# Fitting a nanobody to the strands and loops of a minor capsid protein

A site that mixes nonpolar side chains, charged groups and exposed backbone poses a chemical problem: a binder must cover the greasy parts without leaving polar groups stripped of water and unpaired. Here the site lay on a minor capsid protein from Lactobacillaceae, and the binder was a nanobody (VHH). Every structure was computed, and every binding outcome was inferred from those structures without measurement.

Target sequence: MDLKERVRESINSLDLPVKCLLGYLDGKHSPELRLQMLPGSTVIDEDYAGNKTETYAMEVIMAGPDEGLINETLGKIAELLADHDYIVTSKDDSFDFSGVEVASFPHPILADAQGDVTYVFDFKVTVDTYKKG

Starting nanobody: EVQLLESGGGEVQPGGSLRLSCAASGFTLSYYHMSWYRQAPGKQREWVSVIYSGGWTDYAESVKGRFTISRDNAKNTLYLQMSSLRAEDTAVYYCARLDYYPGGGQLESWGQGTLVTVKP

Backbone model:
């Protein structure tokens, strides 16, 4: 299922100061912007053919020295995802997009000894998935 | 300096209740996604529940409706209220903090665990 990549691509369609990558922060770039999956993804409905409605918990995380730039960048991403017309389309027909719910607005989590700050933005994506076979 | 100290485990009868606590130090608990995991003898560690930094909660299907995760930010403490306990809930329970910068490939910082035994 290509959901993560389609969400990452939609974020990167914005004019951002850094490309959003999949995975966790590694500290090799500054600023650094990541999309990652969180625990707590759930099946919320299943039909008799094995088709499912599923919710995936995701996070955008950004670290860097410029808190204003981080807030501006995450603000643009939050506006994209909260737009009632927001949609992503699978390229391999593995899911149909249903919606996004913002779980937390961008908020700080840590300033390190080097002066970098880190913010997170959490959301849930709901999709319909299909049993292959 | 990050420390997670679980407590509250013990023996209970089937259908009983326990509340687990995880005292956190060296960080502000509410800034992190906090999880409970458990490991039964001879089994892999499995996810039980999460409370996200923003306050939302989720549960593994096997514990929904029986377990409640919560936190007290003033005490910097995570809780797992367990009710309607079953023999299959017997395990060592661990609290975990999701590390945003996991250096060396580890995604979570862990406590030492607390044993819960539900008598058959």
């Amino acid at each position: 299922m290509d959901l993560k990549e389609r969400v990452r691509e939609s974020i990167n369609s914005l004019d951002l100061p850094v490309k959003c990558l999949l995975g966790y922060l590694d500290g090799k770039h500054s600023p650094e912007l990541r999309l990652q999956m969180l625990p707590g993804s759930t099946v919320i409905d299943e039909d008799y053919a094995g088709n499912k409605t599923e919710t995936y918990a995701m996070e955008v995380i950004m670290a860097g020295p410029d808190e204003g730039l981080i807030n501006e960048t995450l603000g643009k991403i939050a506006e994209l995802l909260a737009d009632h017309d927001y949609i992503v389309t699978s390229k391999d027909d593995s899911f149909d997009f249903s919606g996004v719910e913002v779980a937390s607005f961008p908020h700080p989590i840590l300033a390190d000894a080097q002066g970098d700050v880190t913010y997170v933005f959490d959301f849930k994506v709901t999709v319909d998935t299909y049993k292959k076979g | 300096e990050v420390q997670l100290l679980e407590s509250g485990g013990g023996e209970v009868q089937p259908g009983g209740s326990l509340r687990l606590s995880c005292a956190a130090s060296g960080f502000t608990l509410s800034y992190y996604h906090m999880s409970w995991y458990r490991q039964a003898p001879g089994k892999q560690r499995e996810w039980v529940s999460v409370i996200y930094s923003g306050g939302w909660t989720d549960y593994a299907e096997s514990v929904k409706g029986r377990f409640t995760i919560s936190r007290d930010n003033a005490k910097n403490t995570l809780y797992l209220q367990m009710s309607s306990l079953r023999a299959e809930d017997t395990a060592v329970y661990y609290c975990a903090r999701l590390d945003y910068y996991p250096g060396g490939g580890q995604l979570e910082s862990w406590g030492q665990g607390t044993l819960v035994t539900v008598k058959p």

Numbering ran sequentially along each chain, without an antibody scheme. Each variant was compared with its parent sequence, the best nanobody at that point.

## The CDR2 and CDR3 loops

In the p.Gly54His variant, the binder's predicted hold on the target was weaker. The CDR2 glycine had only grazed target Ser104, and with histidine the complex could not be modelled reliably. The loop may have needed glycine's small size or backbone freedom.

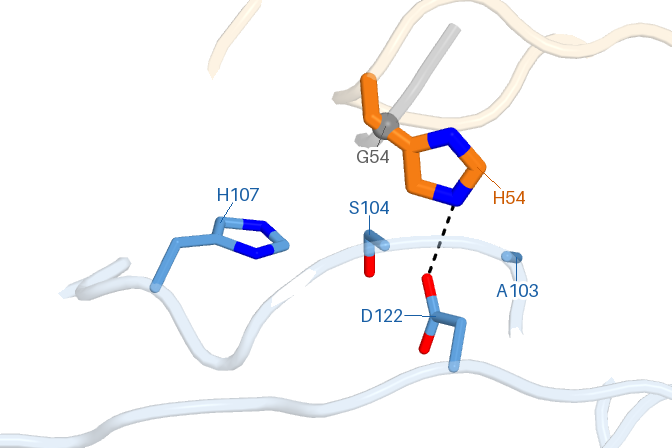
The p.Gly54His change near target Ser104 and His107, with the old residue in gray, the new in orange and the target's residues in blue. Only one of the repeated predictions is pictured each time, with dashes for its possible hydrogen bonds; only those that persist from model to model count as bonds in the text.

With p.Leu107Ile in place, the target was predicted to be engaged less well than by the parent sequence. Leucine in CDR3 had rested against target Tyr24, whereas its isomer gave no dependable binding arrangement. Both are hydrophobic, so shape probably made the difference.

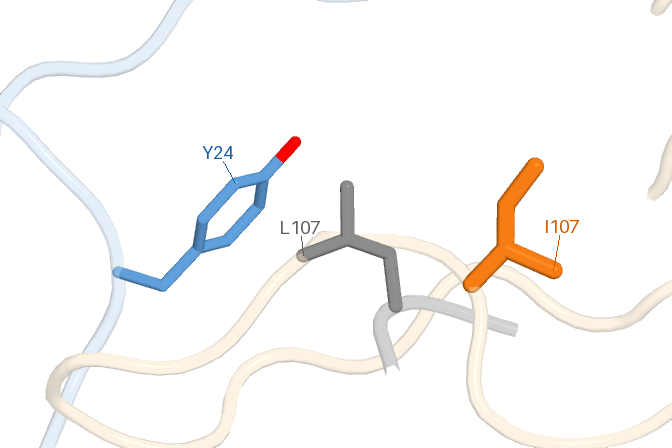
The p.Leu107Ile variant overlaid on the parent's pose, beside target Tyr24.

When it came to p.Trp56Val, computed binding got worse. The CDR2 tryptophan had covered target Ala103, and with valine the binder's placement became uncertain. A short side chain presumably could not replace a broad ring lying against the strand.

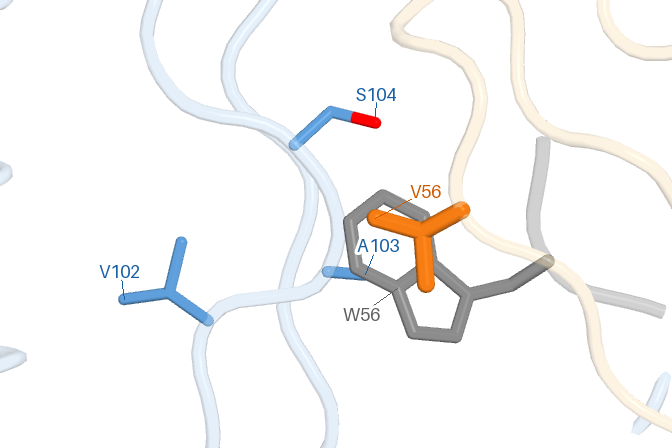
The p.Trp56Val change near target Val102, Ala103 and Ser104.

In the variant combining p.Tyr52Thr, p.Tyr59Thr and p.Tyr100Phe, predicted recognition was far poorer than in the parent sequence. In CDR2, Tyr52 had packed against target Leu38 and hydrogen-bonded to the backbone of target Pro39, while Tyr59 merely brushed target Thr42. In CDR3, Tyr100 had covered target Ile61, Ile109 and Val120. No trustworthy complex emerged, and the loss could not be assigned to one change. The starting design remained the parent.

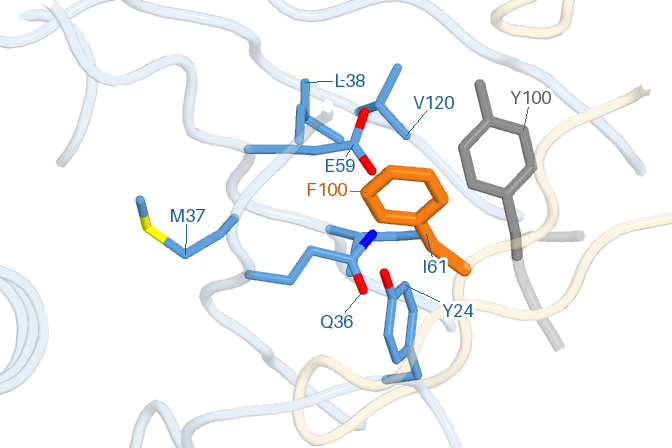
The p.Tyr100Phe change overlaid on the parent's pose, with target residues including Glu59, Ile61 and Val120.

## Around target Tyr24, Leu38 and Pro39

The p.Leu98Trp change was predicted to be favorable and was carried forward. Leucine in CDR3 had scarcely reached target Leu38, but the indole ring spanned target Tyr24, Leu38 and Pro39. This wider nonpolar coverage apparently outweighed the packing lost between binder Trp47 and target Pro39, and between binder Asp58 and target Gly40.

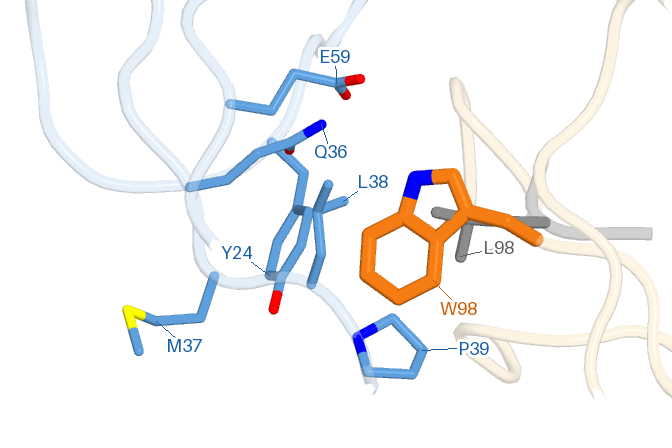
The p.Leu98Trp change among target residues including Tyr24, Leu38 and Pro39.

In the p.Leu107Phe variant, the modelled hold on the target was weaker. Phenylalanine met target Tyr24 as leucine had, and binder Tyr100 gained packing against target Val120. The contacts did not explain the decline, and leucine stayed.

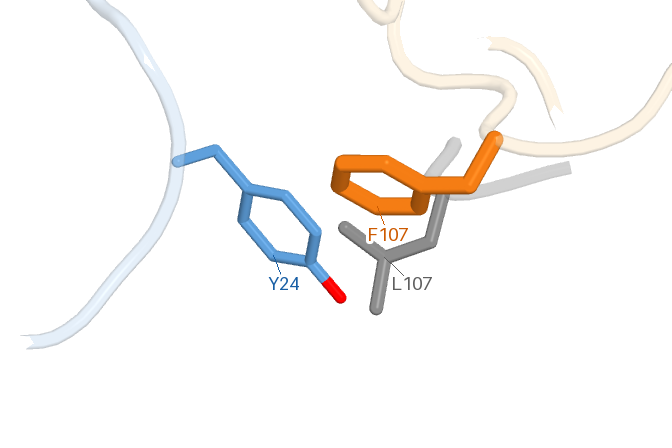
The p.Leu107Phe change beside target Tyr24.

With p.Ser35Trp in place, predicted engagement was worse than for the parent sequence. Tryptophan packed against target Pro39, which the CDR1 serine had only skimmed. Binder Tyr100 gained packing and a hydrogen bond with target Glu59, and binder Gly103 formed a backbone hydrogen bond with target Leu25. However, binder Tyr52 lost its bond to target Pro39, while binder Trp98 and Tyr101 lost packing on target Tyr24 and Leu25, respectively. The added bulk seemed to disturb more useful contacts than it created.

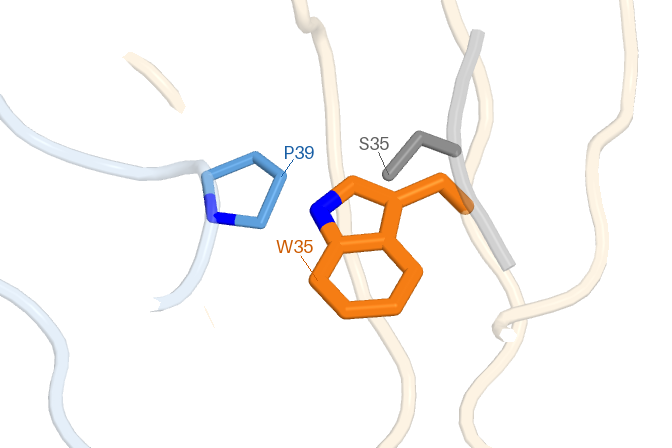
The p.Ser35Trp change beside target Pro39.

As for p.His33Tyr, computed binding got much worse. The CDR1 histidine had lain against target Leu38 and hydrogen-bonded to target Glu59; tyrosine left the complex poorly defined. Tyrosine can also donate a hydrogen bond, but its longer reach probably did not suit that carboxylate.

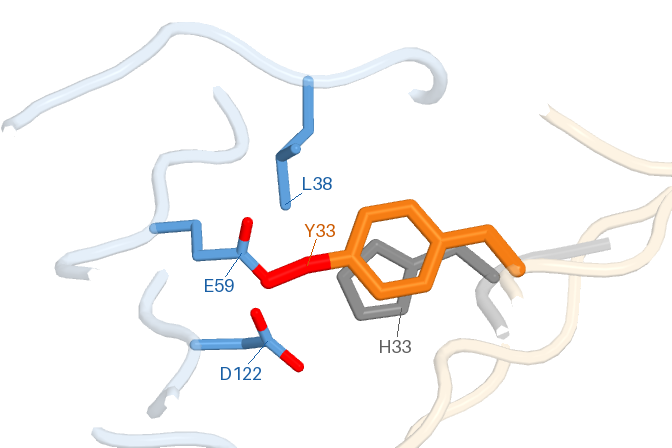
The p.His33Tyr change near target Leu38, Glu59 and Asp122.

## CDR2 near target Lys124 and His107

In the p.Asp58Asn variant, predicted recognition improved over the parent sequence, and the change joined p.Leu98Trp. Aspartate had formed a salt bridge with target Lys124, whereas asparagine hydrogen-bonded to the backbone of target Gly40. Binder Tyr100 also gained packing against target Glu59 and Val120. A neutral amide costs less to remove from water than a carboxylate, which may have made the trade worthwhile.

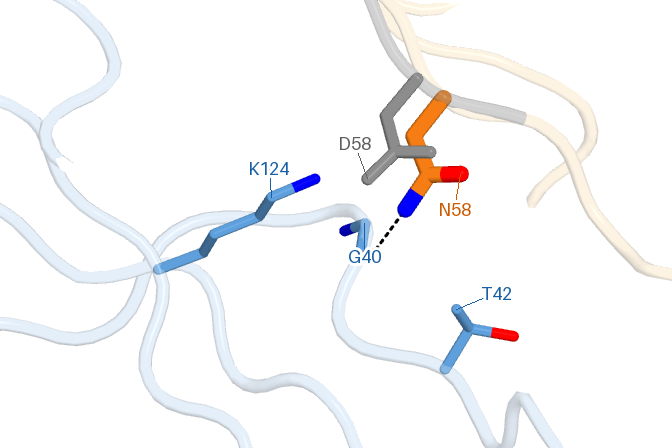
The p.Asp58Asn change near target Gly40, Thr42 and Lys124.

Together, p.Ser53Thr, p.Trp56Asn and p.Gly105Ser were computed to be unfavorable. Threonine kept serine's hydrogen bond to target His107 and added packing there and on target Ile109. Asparagine retained tryptophan's contact with target Ala103 and bonded to its backbone, but no longer packed against target Lys124. Binder position 105, in CDR3, made no lasting contact either way. Binder Tyr52 also lost packing on target Ala57, as did binder Tyr100 on target Glu59 and Val120. Removing the ring was a plausible cause, given the valine result, but this variant did not isolate it.

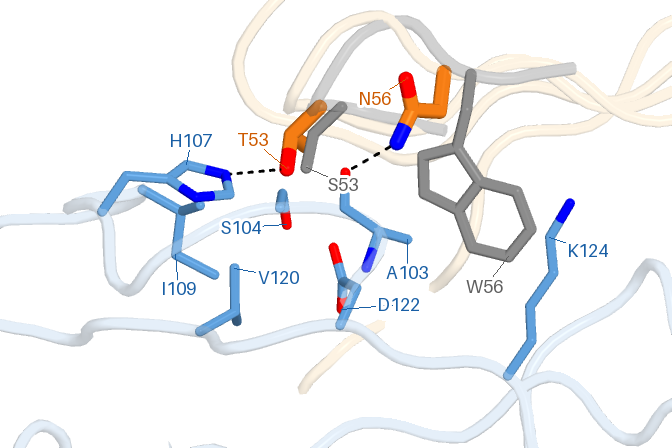
The p.Ser53Thr and p.Trp56Asn changes near target Ala103, His107, Ile109 and Lys124.

## The far side of CDR3 and the base of CDR1

In the variant carrying p.Ser35Thr, p.Gly103Glu and p.Leu107Pro, the predicted hold was stronger, and all three changes were kept. Threonine, like serine, only grazed target Pro39. Glutamate found no steady partner where glycine had brushed target Leu25, and proline took over leucine's packing against target Tyr24. Binder Trp98 gained contact with target Gln36, while binder Tyr100 lost packing on target Glu59. Proline may have stiffened CDR3 in a useful shape, but no single change could be credited.

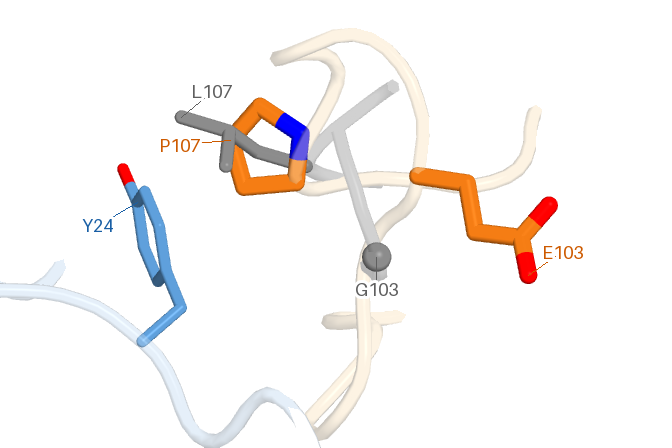
The p.Leu107Pro and p.Gly103Glu changes with target Tyr24.

With p.Gly105Ser alone in place, the target was expected to be engaged about as well as by the parent sequence, which was retained. Neither residue made a persistent target contact. This suggested that the same change had been a bystander in the earlier combination, although the parent had differed.

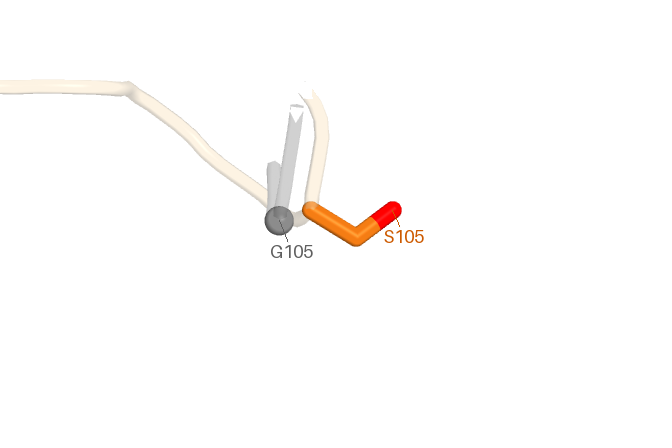
The p.Gly105Ser change, with no target residue close enough to draw.

## Between target Pro39 and the neighboring strands

When it came to p.Tyr52Arg, modelled binding got far worse. Tyrosine had served both target Leu38, through packing, and the backbone of target Pro39, through a hydrogen bond. Arginine yielded no credible placement, perhaps because a flexible, charged chain could not fill both roles.

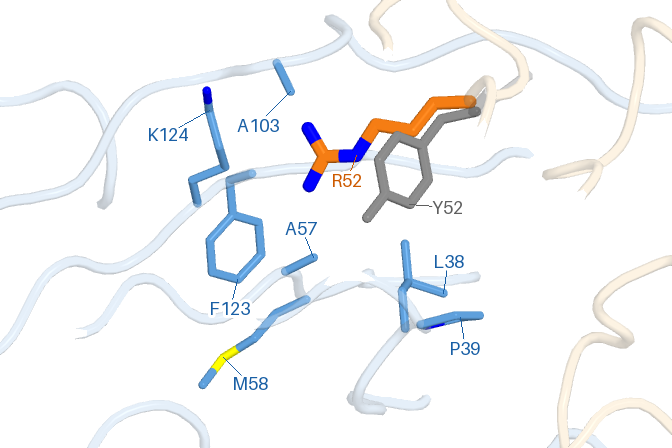
The p.Tyr52Arg variant overlaid on the parent's pose, near target Leu38, Pro39 and Lys124.

In the p.Val50Gln variant, predicted recognition was much poorer than in the parent sequence. The CDR2 valine had made only glancing contact with target Pro39 and Gly40, yet glutamine left the binding geometry unresolved. A compact nonpolar residue may have been needed to leave room for that target loop.

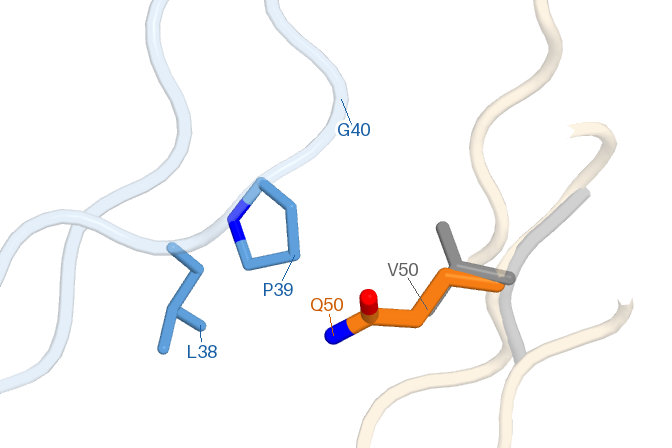
The p.Val50Gln change near target Leu38, Pro39 and Gly40.

The p.Trp56Tyr change was predicted to be favorable and entered the parent sequence. Tyrosine preserved tryptophan's packing against target Ala103 and Lys124 and added a hydrogen bond to that lysine. Binder Tyr52 gained packing on target Ala103 and Asp122, although binder Asn58 lost its bond to target Gly40. Unlike valine or asparagine, tyrosine kept an aromatic face, and its hydroxyl apparently suited the neighboring charge.

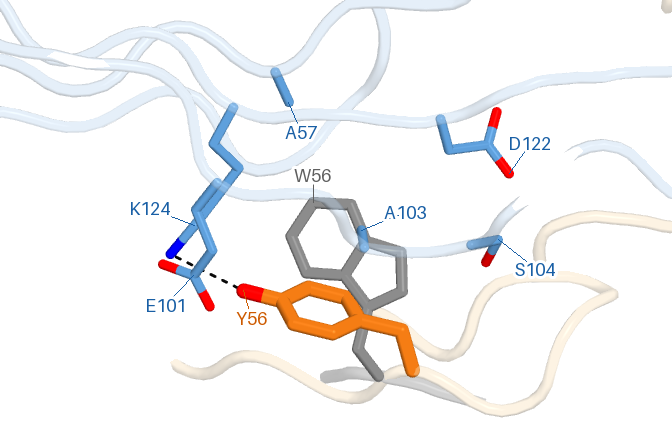
The p.Trp56Tyr change near target Ala103, Asp122 and Lys124.

## The target loop at Leu25

In the p.Tyr101Gly variant, the computed hold on the target was far weaker. The CDR3 tyrosine had leaned on target Leu25 and Asp26, and without it the binder could not be placed with confidence. Glycine removed that packing surface and probably loosened the loop.

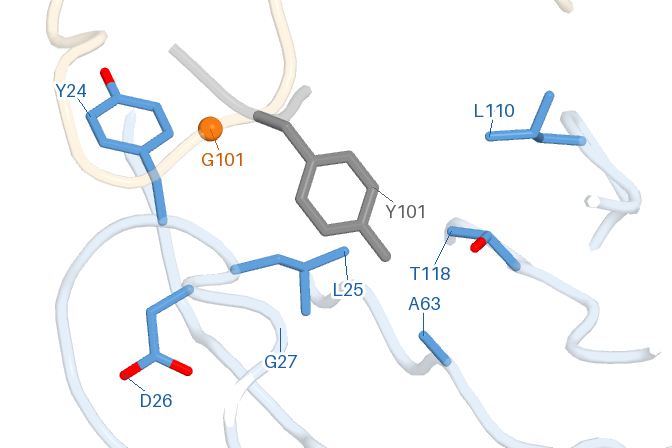
The p.Tyr101Gly change near target Tyr24, Leu25, Asp26 and Gly27.

## The whole interface

The best design carried p.Ser35Thr, p.Trp56Tyr, p.Asp58Asn, p.Leu98Trp, p.Gly103Glu and p.Leu107Pro. It was predicted to bind far better than the starting nanobody, through a confidently modelled interface.

Final nanobody: EVQLLESGGGEVQPGGSLRLSCAASGFTLSYYHMTWYRQAPGKQREWVSVIYSGGYTNYAESVKGRFTISRDNAKNTLYLQMSSLRAEDTAVYYCARWDYYPEGGQPESWGQGTLVTVKP

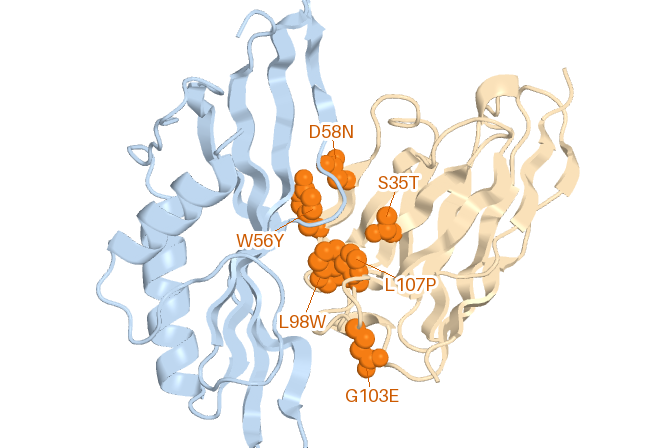
The whole final complex, with the target in pale blue, the binder in pale orange and side chains that differ from the start as orange spheres.

The predictions favored rings over the target's nonpolar patches. In CDR3, Trp98 covered target Tyr24, Met37, Leu38 and Pro39, Tyr100 met target Ile61 and Ile109, and Tyr101 lay against target Leu25 and Asp26. Binder Pro102 and Pro107 also rested on target Tyr24.

Where polar groups bordered those patches, the models preferred side chains that both packed and hydrogen-bonded: binder His33 bonded to target Glu59, binder Tyr52 to the backbone of target Pro39, and binder Tyr56 to target Lys124. Binder Ser53 and Gly54 supplied bonds to target His107, and neutral asparagine was preferred to aspartate at binder position 58.

On the binder, the predictions argued against removing the rings at 52, 56 or 101, replacing His33 with tyrosine, or putting isoleucine or phenylalanine at 107. They also favored keeping positions 35, 50 and 54 compact, since light contact with the target had not meant that a bulkier residue would help.